Student: The target is a DUF1579 domain-containing protein from Planctomycetaceae: MFDKPQAEHSWLDPLLGNWLTEAECQMGPGEPTHHSTGETICRSMEGMWYLLEGYGEEPEGGRWSTLMCLGYDSKKSCYTGTFVGSMMTHLWLYSNGVVSEGTKLILDTEGPNYHGEGMTSYKDIVELIDDSHWVLTSEMLTEEGEWQHIMTSHYRRKT

The starting binder is a nanobody: EVQLVESGGGVVQPGRSLRLSCAASGFPVRDSTMHWVRQAPGKGLEWIGNIWIKGRTEYNPSLKSLVTISRDDSTNTLYLQMNSLRAEDTAIYYCAKGKRFARHFVFGSVMDYWGKGTLVTVSS

Backbone model:
Amino acid sequence: MFDKPQAEHSWLDPLLGNWLTEAECQMGPGEPTHHSTGETICRSMEGMWYLLEGYGEEPEGGRWSTLMCLGYDSKKSCYTGTFVGSMMTHLWLYSNGVVSEGTKLILDTEGPNYHGEGMTSYKDIVELIDDSHWVLTSEMLTEEGEWQHIMTSHYRRKT
Amino acid sequence: EVQLVESGGGVVQPGRSLRLSCAASGFPVRDSTMHWVRQAPGKGLEWIGNIWIKGRTEYNPSLKSLVTISRDDSTNTLYLQMNSLRAEDTAIYYCAKGKRFARHFVFGSVMDYWGKGTLVTVSS
């Protein structure tokens, strides 16, 4: 018997649809603040996986695209997923995803340490605001062992 | 060897303008995002703005009306034009070479090489 969607999968339903995206990112104190805008389309793969396809233009005039894939692993009882983008070769793997306070999905991941060598830990946090608005924030683990907020992305439903 | 040398600092009266230069060697300035940053006495670093590889500029919103960044690819030099200087603009001014990054769909630049800085003092 194949697995079927359960309540944890449908928790992601508010993400479905077409979104205007606006983000800002600052990689540390004294670093520049960078802004980006784009569009995101989220569709369901039969209620088991949620696929968020992002599109836009870079500051220098190139086009970018992204794919974020989110689901729930029923055997591990956690959310999981991936993130890939046209500007990077690193495959971001989401693990140990948990919903906190009913409205926040907290996902663990790893990626490049932009201020040093190798990899460091990140948390990506999906927060449901209302039917027309959700937010993704990101925190990065510093070499001092502190979690530092680095990014806020607003997703606002297209009419 | 990457080197960045700022010049053009000094004492200047309030309300005047000043142009700082950053001579780069070891790489073409056109191949990197280049930044200006300042540090006022007793304060943290404050990002002023940058110029991207294709020439687009971005500025700290609080400074946007006061500064202009430009670059001369033929002399490998970055410039910061500052207008209507105020006492609070007294700082050490640094140029920096950028290293590109992307997080999700945000494109940016972190600074990986810094000049030694040039002191600007705005005083009567």

Where do they meet?

Tutor: All structures and binding outcomes here are computed, not measured. Numbering is sequential along each chain, not an antibody scheme. The binder's CDR3 lies across the target's strands, meeting hydrophobic residues such as C25, W64 and M151, and the acidic D124. CDR2 reaches a target loop at E60, while CDR1 and the framework touch another at P32.

Student: In CDR3, V106 contacts target A23, C25, H34, S36 and M151, and M111 touches target E31. What does V106W+M111F do to the interaction?

Tutor: It is predicted to loosen it greatly, leaving no reliable bound arrangement. Tryptophan may overfill the valine's space, though either mutation could be responsible.

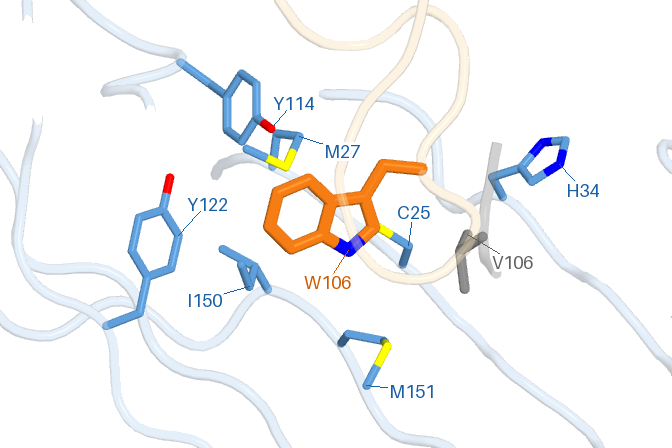
V106W near target C25, H34 and M151, with the old side chain gray, the new one orange and target residues blue. The close-ups each come from a single predicted structure, whose polar contacts are dashed; a bond that most other predictions lack is treated as absent in the text.

Student: N50 in CDR2 grazes target H34. A102 in CDR3 touches target M87, and its backbone hydrogen-bonds to target Y114. Does N50F+A102W raise binding?

Tutor: It does in the prediction, and this variant becomes the incumbent, the design to build on. F50 rests against target H34, displacing a contact from binder W52. W102 keeps the backbone bond and spans target W64, M87 and M88. Both rings plausibly bury more surface, but their contributions can't be separated.

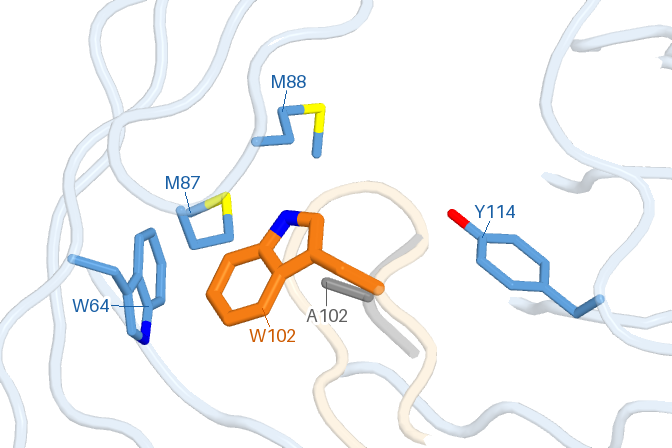
A102W with target W64, M87, M88 and Y114.

Student: In CDR2, K54 contacts target E60, partly through a backbone hydrogen bond, and R56 bonds to the backbone of target P59. Would K54V+R56K mature affinity?

Tutor: No, predicted affinity stays flat, so the incumbent stands. V54 keeps both interactions, suggesting that lysine's charge is dispensable there. K56 loses its bond, while binder F107 gains contact with target W64 and M87.

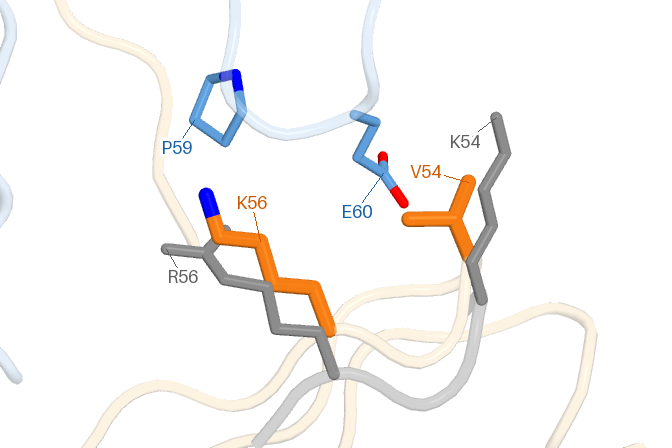
K54V+R56K with target P59 and E60.

Student: In CDR3, R100 only brushes target E60 and Y114, while V110 lies against target M27, E31, Y114 and H115. Does the nanobody bind better with R100Y+V110I?

Tutor: Yes, it is predicted to bind better, and both mutations carry forward. Each keeps the same neighbours, and binder K99 shifts its hydrogen bond from the backbone of target G116 to that of Y114. Isoleucine may fit more snugly, but the contacts don't clearly explain the gain.

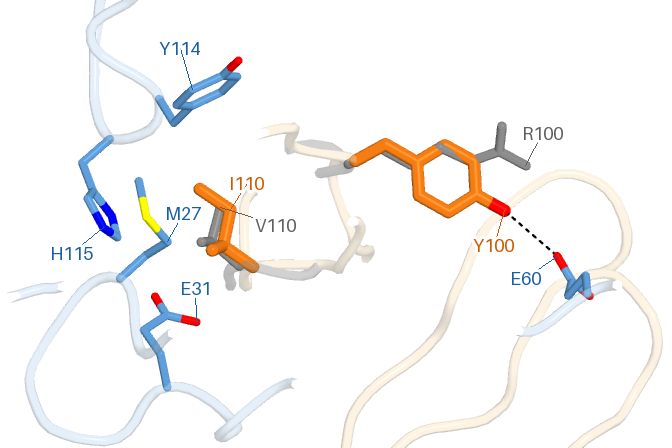
R100Y+V110I with target M27, E31, E60, Y114 and H115.

Student: F50 touches target P32 and H34. F105 in CDR3 contacts target T21, A23, S36, W64 and S153, with a backbone bond to S36. How would F50N+F105H change engagement?

Tutor: It weakens modelled engagement and is dropped. N50 makes no lasting contact. H105 keeps the backbone bond, sits among target T21, W64, T66 and Y155, and hydrogen-bonds to T66. Losing the ring at 50 seems the likelier cost, since histidine finds new partners.

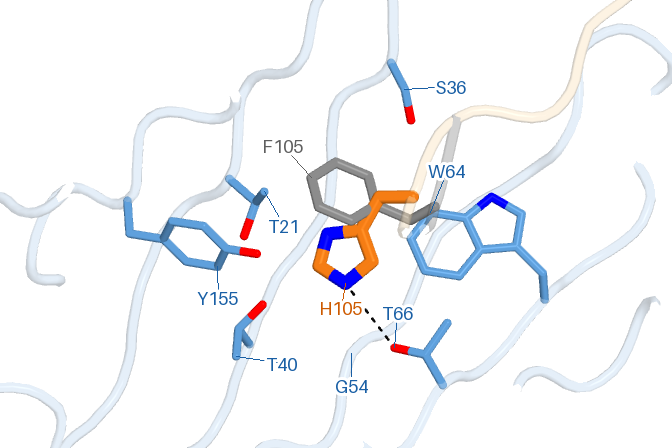
F105H with target T21, S36, W64, T66 and Y155.

Student: In CDR3, F101 nestles among target C25, M27, H34 and Y114. R103 contacts target W92, Y122, I150 and M151, salt-bridges to D124 and hydrogen-bonds to S138. What is the binding consequence of F101M+R103L?

Tutor: Sharply reduced predicted binding. M101 loses target H34, L103 keeps the packing without either polar bond, and binder H104 loses its bond to target Y94. The missing ring, the missing bonds or both could be responsible.

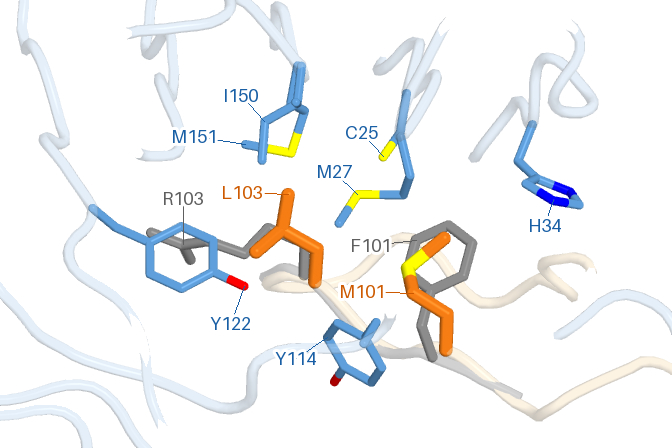
F101M+R103L with target C25, M27, H34, Y114, Y122 and M151.

Student: G108 in CDR3 skims target H34, and M111 rests on target E31, bonding to it through its backbone. What does G108T+M111K do to the interaction?

Tutor: It loosens the computed interaction drastically, and no trustworthy complex emerges. Threonine may crowd or distort a turn that suits glycine, but lysine's part is unresolved.

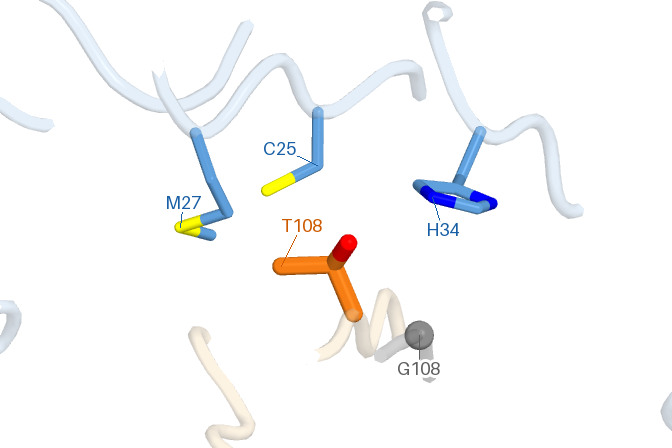
G108T with target C25, M27 and H34.

Student: Again G108 skims target H34, while I110 touches target M27, E31, Y114 and H115. Does G108A+I110V raise binding?

Tutor: It doesn't; predicted binding falls steeply. A108 presses on target H34, V110 retains only target M27, and binder F101 loses target C25. Perhaps even one added methyl at 108 shifts the loop, although the shorter residue at 110 could contribute.

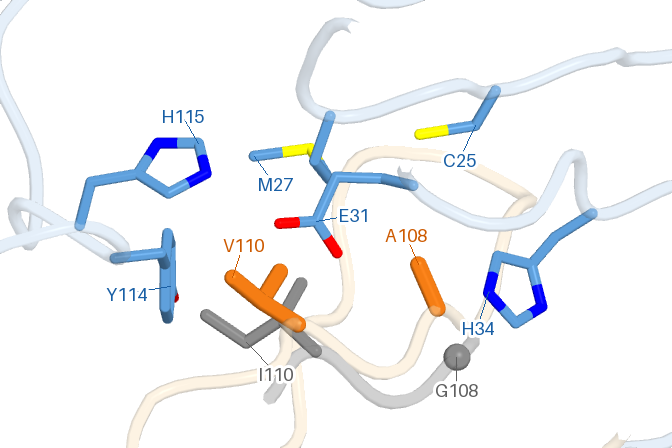
G108A+I110V with target M27, E31, H34, Y114 and H115.

Student: G55 in CDR2 hardly reaches target E60. K99 in CDR3 touches target Y114 and bonds to its backbone. Is G55E+K99S affinity-maturing?

Tutor: No, expected affinity stays flat, and neither mutation is kept. Neither new residue holds a stable contact, which suggests that the lysine's bond contributes little.

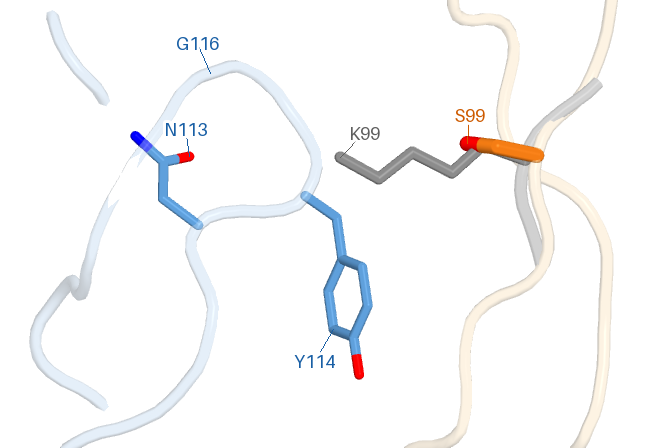
K99S with target N113, Y114 and G116.

Student: The backbone of I53 in CDR2 bonds to target E60. F105 still contacts target T21, A23, S36, W64 and S153. Is binding better with I53P+F105H?

Tutor: Yes, predicted binding is better, making this the incumbent. P53 merely grazes target E60. H105 again bonds to target S36 and T66 and touches T21, W64 and Y155, while binder F107 gains target M87. Histidine may suit this partly polar patch, and proline may stiffen CDR2. Since F105H fares worse alongside F50N, the accompanying mutation evidently matters.

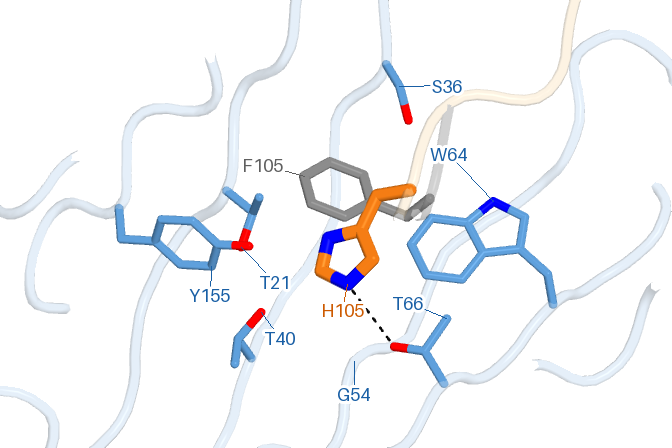
F105H with target T21, S36, W64, T66 and Y155.

Student: R56 leans on target P59 and bonds to its backbone, and I110 contacts target M27, E31, Y114 and H115. How would R56L+I110V change engagement?

Tutor: Modelled engagement is essentially unchanged, so the incumbent stays. L56 lies against target P59 and E60 without the bond, and V110 keeps target M27 and E31. Valine appears tolerable here, pointing to G108A as the main liability in G108A+I110V.

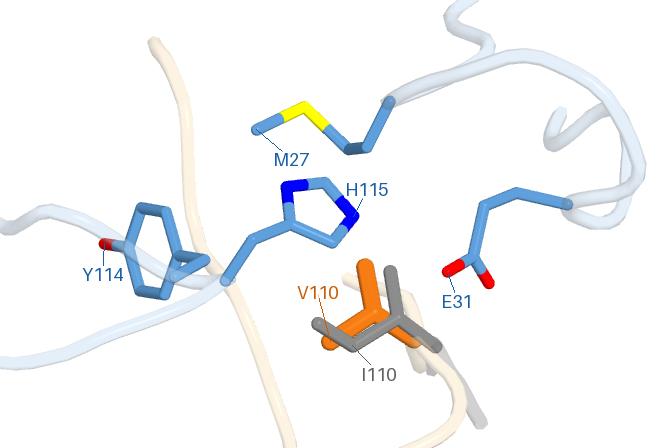
I110V with target M27, E31, Y114 and H115.

Student: F50 touches target P32 and H34. W102 covers target W64, T66 and G85 through M88, with a backbone bond to Y114. How would you summarise F50N+W102F?

Tutor: Reduced binding, by prediction. N50 scarcely meets target H34, and F102 keeps most of the packing but loses target S86 and the Y114 bond. Both variants containing F50N lose ground, which suggests that ring is useful, though W102F may also cost something.

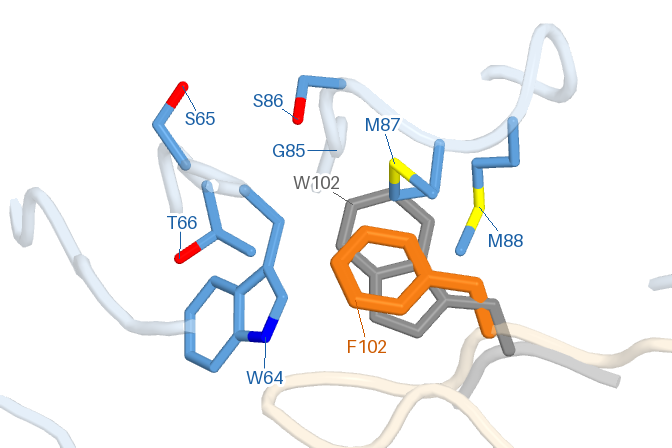
W102F with target W64, T66 and G85 through M88.

Student: With F101 against target C25, M27, H34 and Y114, and W102 covering that same stretch from target W64 across to M88, what does F101I+W102A do to the interaction?

Tutor: It loosens the predicted interaction severely. I101 keeps only target M27 and Y114, and A102 only target M87 and the backbone bond. Removing both rings probably leaves much hydrophobic surface uncovered.

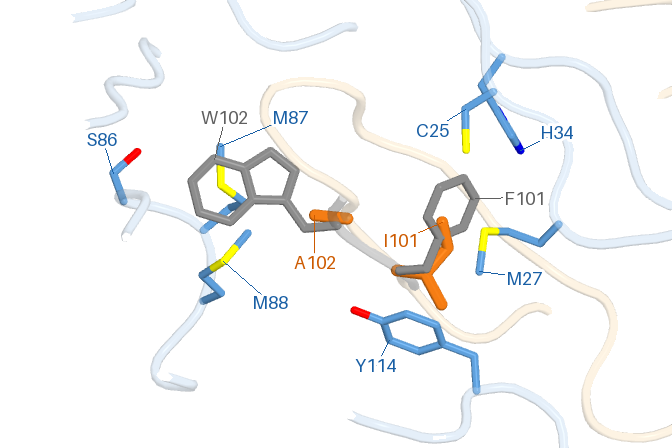
F101I+W102A with target C25, M27, H34, M87, M88 and Y114.

Student: K54 contacts target E60, and F101 has those same neighbours. Does K54N+F101S raise binding?

Tutor: It doesn't; computed binding is far lower, with no dependable placement of the nanobody. Position 54 accepts valine in another variant, so suspicion falls on serine, a small, polar substitute for phenylalanine.

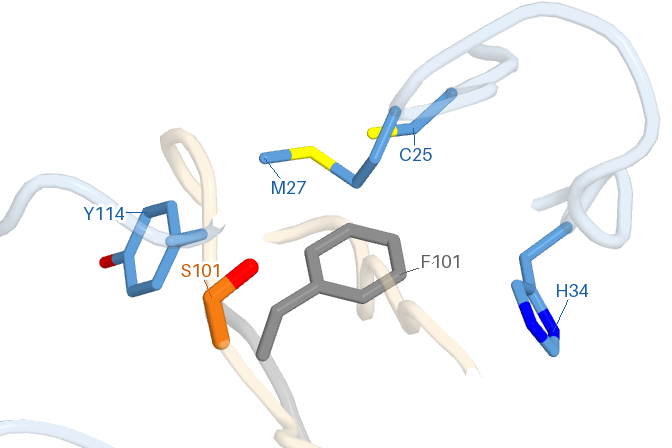
F101S with target C25, M27, H34 and Y114.

Student: Given R56 bonded to target P59, and F101 among target C25, M27, H34 and Y114, would R56K+F101W mature affinity?

Tutor: No, it erodes predicted affinity heavily. W101 keeps the same partners, and K56 keeps the bond and adds target E60, so their own contacts don't explain it. However, binder W102 loses target W64, and binder F107 trades target E58 for P59. The larger ring may unsettle its neighbours, particularly as R56K is tolerated alongside K54V.

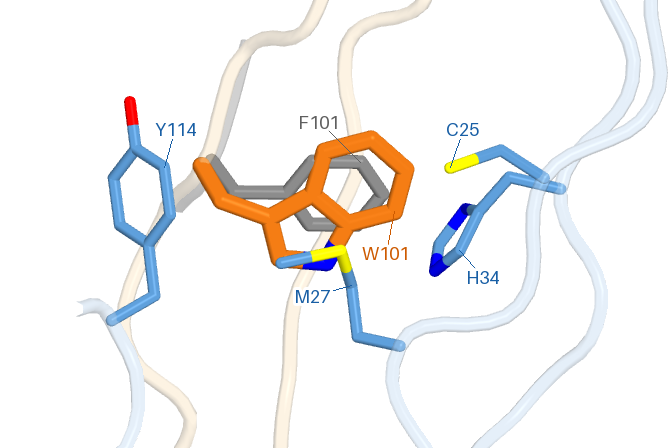
F101W with target C25, M27, H34 and Y114.

Student: The binder's own E58, in CDR2, brushes target P59, and the backbone of S109 in CDR3 bonds to target H34. Does E58V+S109T bind better?

Tutor: No, about the same in the prediction, and it isn't adopted. V58 has no persistent contact, and binder R56 loses its bond to target P59. T109 keeps its bond and adds packing against target H34, consistent with a backbone interaction that either side chain can support.

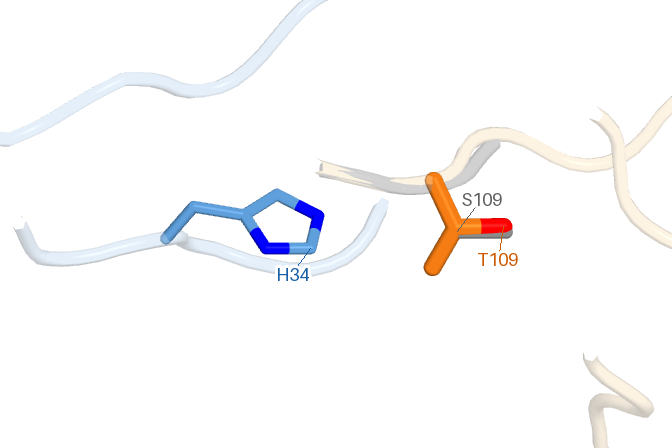
S109T with target H34.

Student: R103 touches target W92 and Y122 and salt-bridges to D124. H105 contacts target T21, W64 and Y155 and bonds to S36 and T66. How would R103F+H105T change engagement?

Tutor: It leaves predicted engagement about level, and the incumbent remains. F103 loses the salt bridge but adds target S138, I150 and M151. T105 keeps only target W64 and the S36 bond, and binder H104 loses its bond to target Y94. Aromatic packing may offset these losses, so the salt bridge seems replaceable.

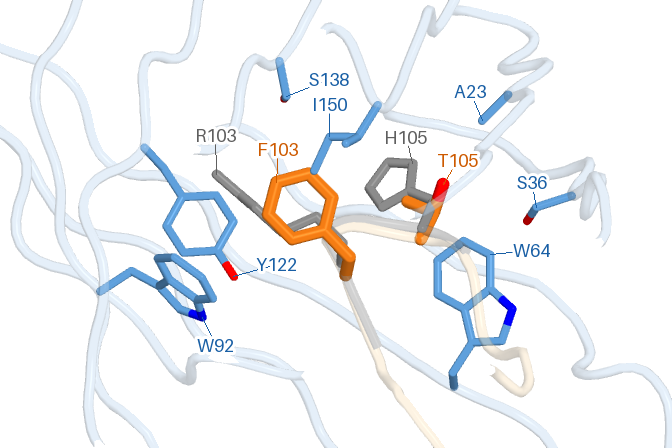
R103F+H105T with target S36, W64, W92, Y122, S138 and I150.

Student: W52 in CDR2 rests on target P59 and E60. H104 in CDR3 contacts target F83, L136 and M151 and hydrogen-bonds to Y94 and D124. What is the binding consequence of W52Y+H104W?

Tutor: Reduced predicted binding. Y52 keeps the same partners. W104 adds target M68 and retains the D124 bond, but loses the bond to Y94. That loss is tolerated in R103F+H105T, so tryptophan's bulk or the smaller ring at 52 may also matter.

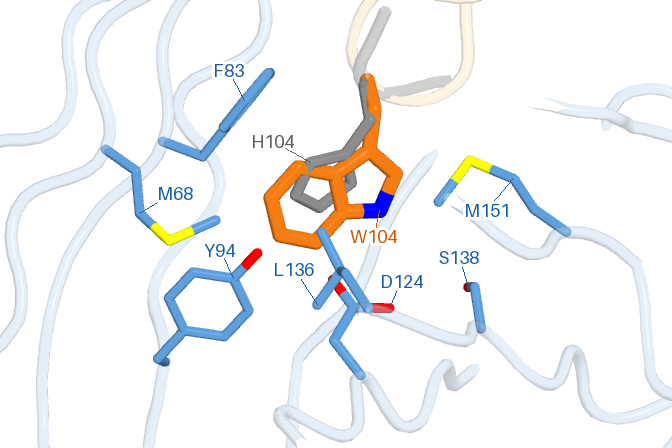
H104W with target M68, F83, Y94, D124, L136 and M151.

Student: Which design is best overall?

Tutor: The incumbent carrying N50F+I53P+R100Y+A102W+F105H+V110I. It is predicted to bind far better than the start, with a confidently modelled interface. Its sequence is: EVQLVESGGGVVQPGRSLRLSCAASGFPVRDSTMHWVRQAPGKGLEWIGFIWPKGRTEYNPSLKSLVTISRDDSTNTLYLQMNSLRAEDTAIYYCAKGKYFWRHHVFGSIMDYWGKGTLVTVSS

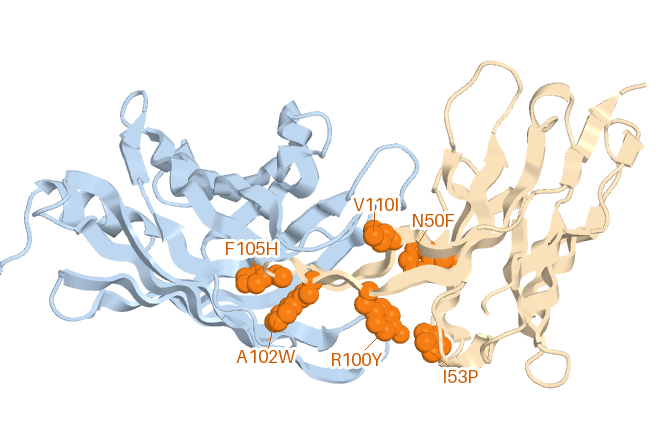
The final complex, with the target pale blue, the binder pale orange and side chains that differ from the start as orange spheres.

Student: So what does this target want from a binder?

Tutor: The predictions favor a closely fitted, ring-rich CDR3, though paired mutations make each residue's role an inference. Phenylalanine suits 101, against target C25, M27, H34 and Y114, and tryptophan suits 102, over target W64, M87 and M88. Position 103 takes arginine to pair with target D124, or possibly phenylalanine for broader packing. Histidines at 104 and 105 combine packing with hydrogen bonds, the first to target Y94 and D124, the second to target T66.

Around that core, they favor phenylalanine at 50 against target P32 and H34, and a branched hydrophobic residue at 110 beside target M27. Binder P53 and Y100 belong to improved variants but make little contact, while 54, 55, 56, 58, 99 and 109 appear to tolerate some change.

They argue against returning 50 to asparagine, and suggest caution with tryptophan at 104 or 106 and with replacing binder M111. Above all, they favor keeping binder F101 and G108: every variant that replaces either is predicted to bind far worse.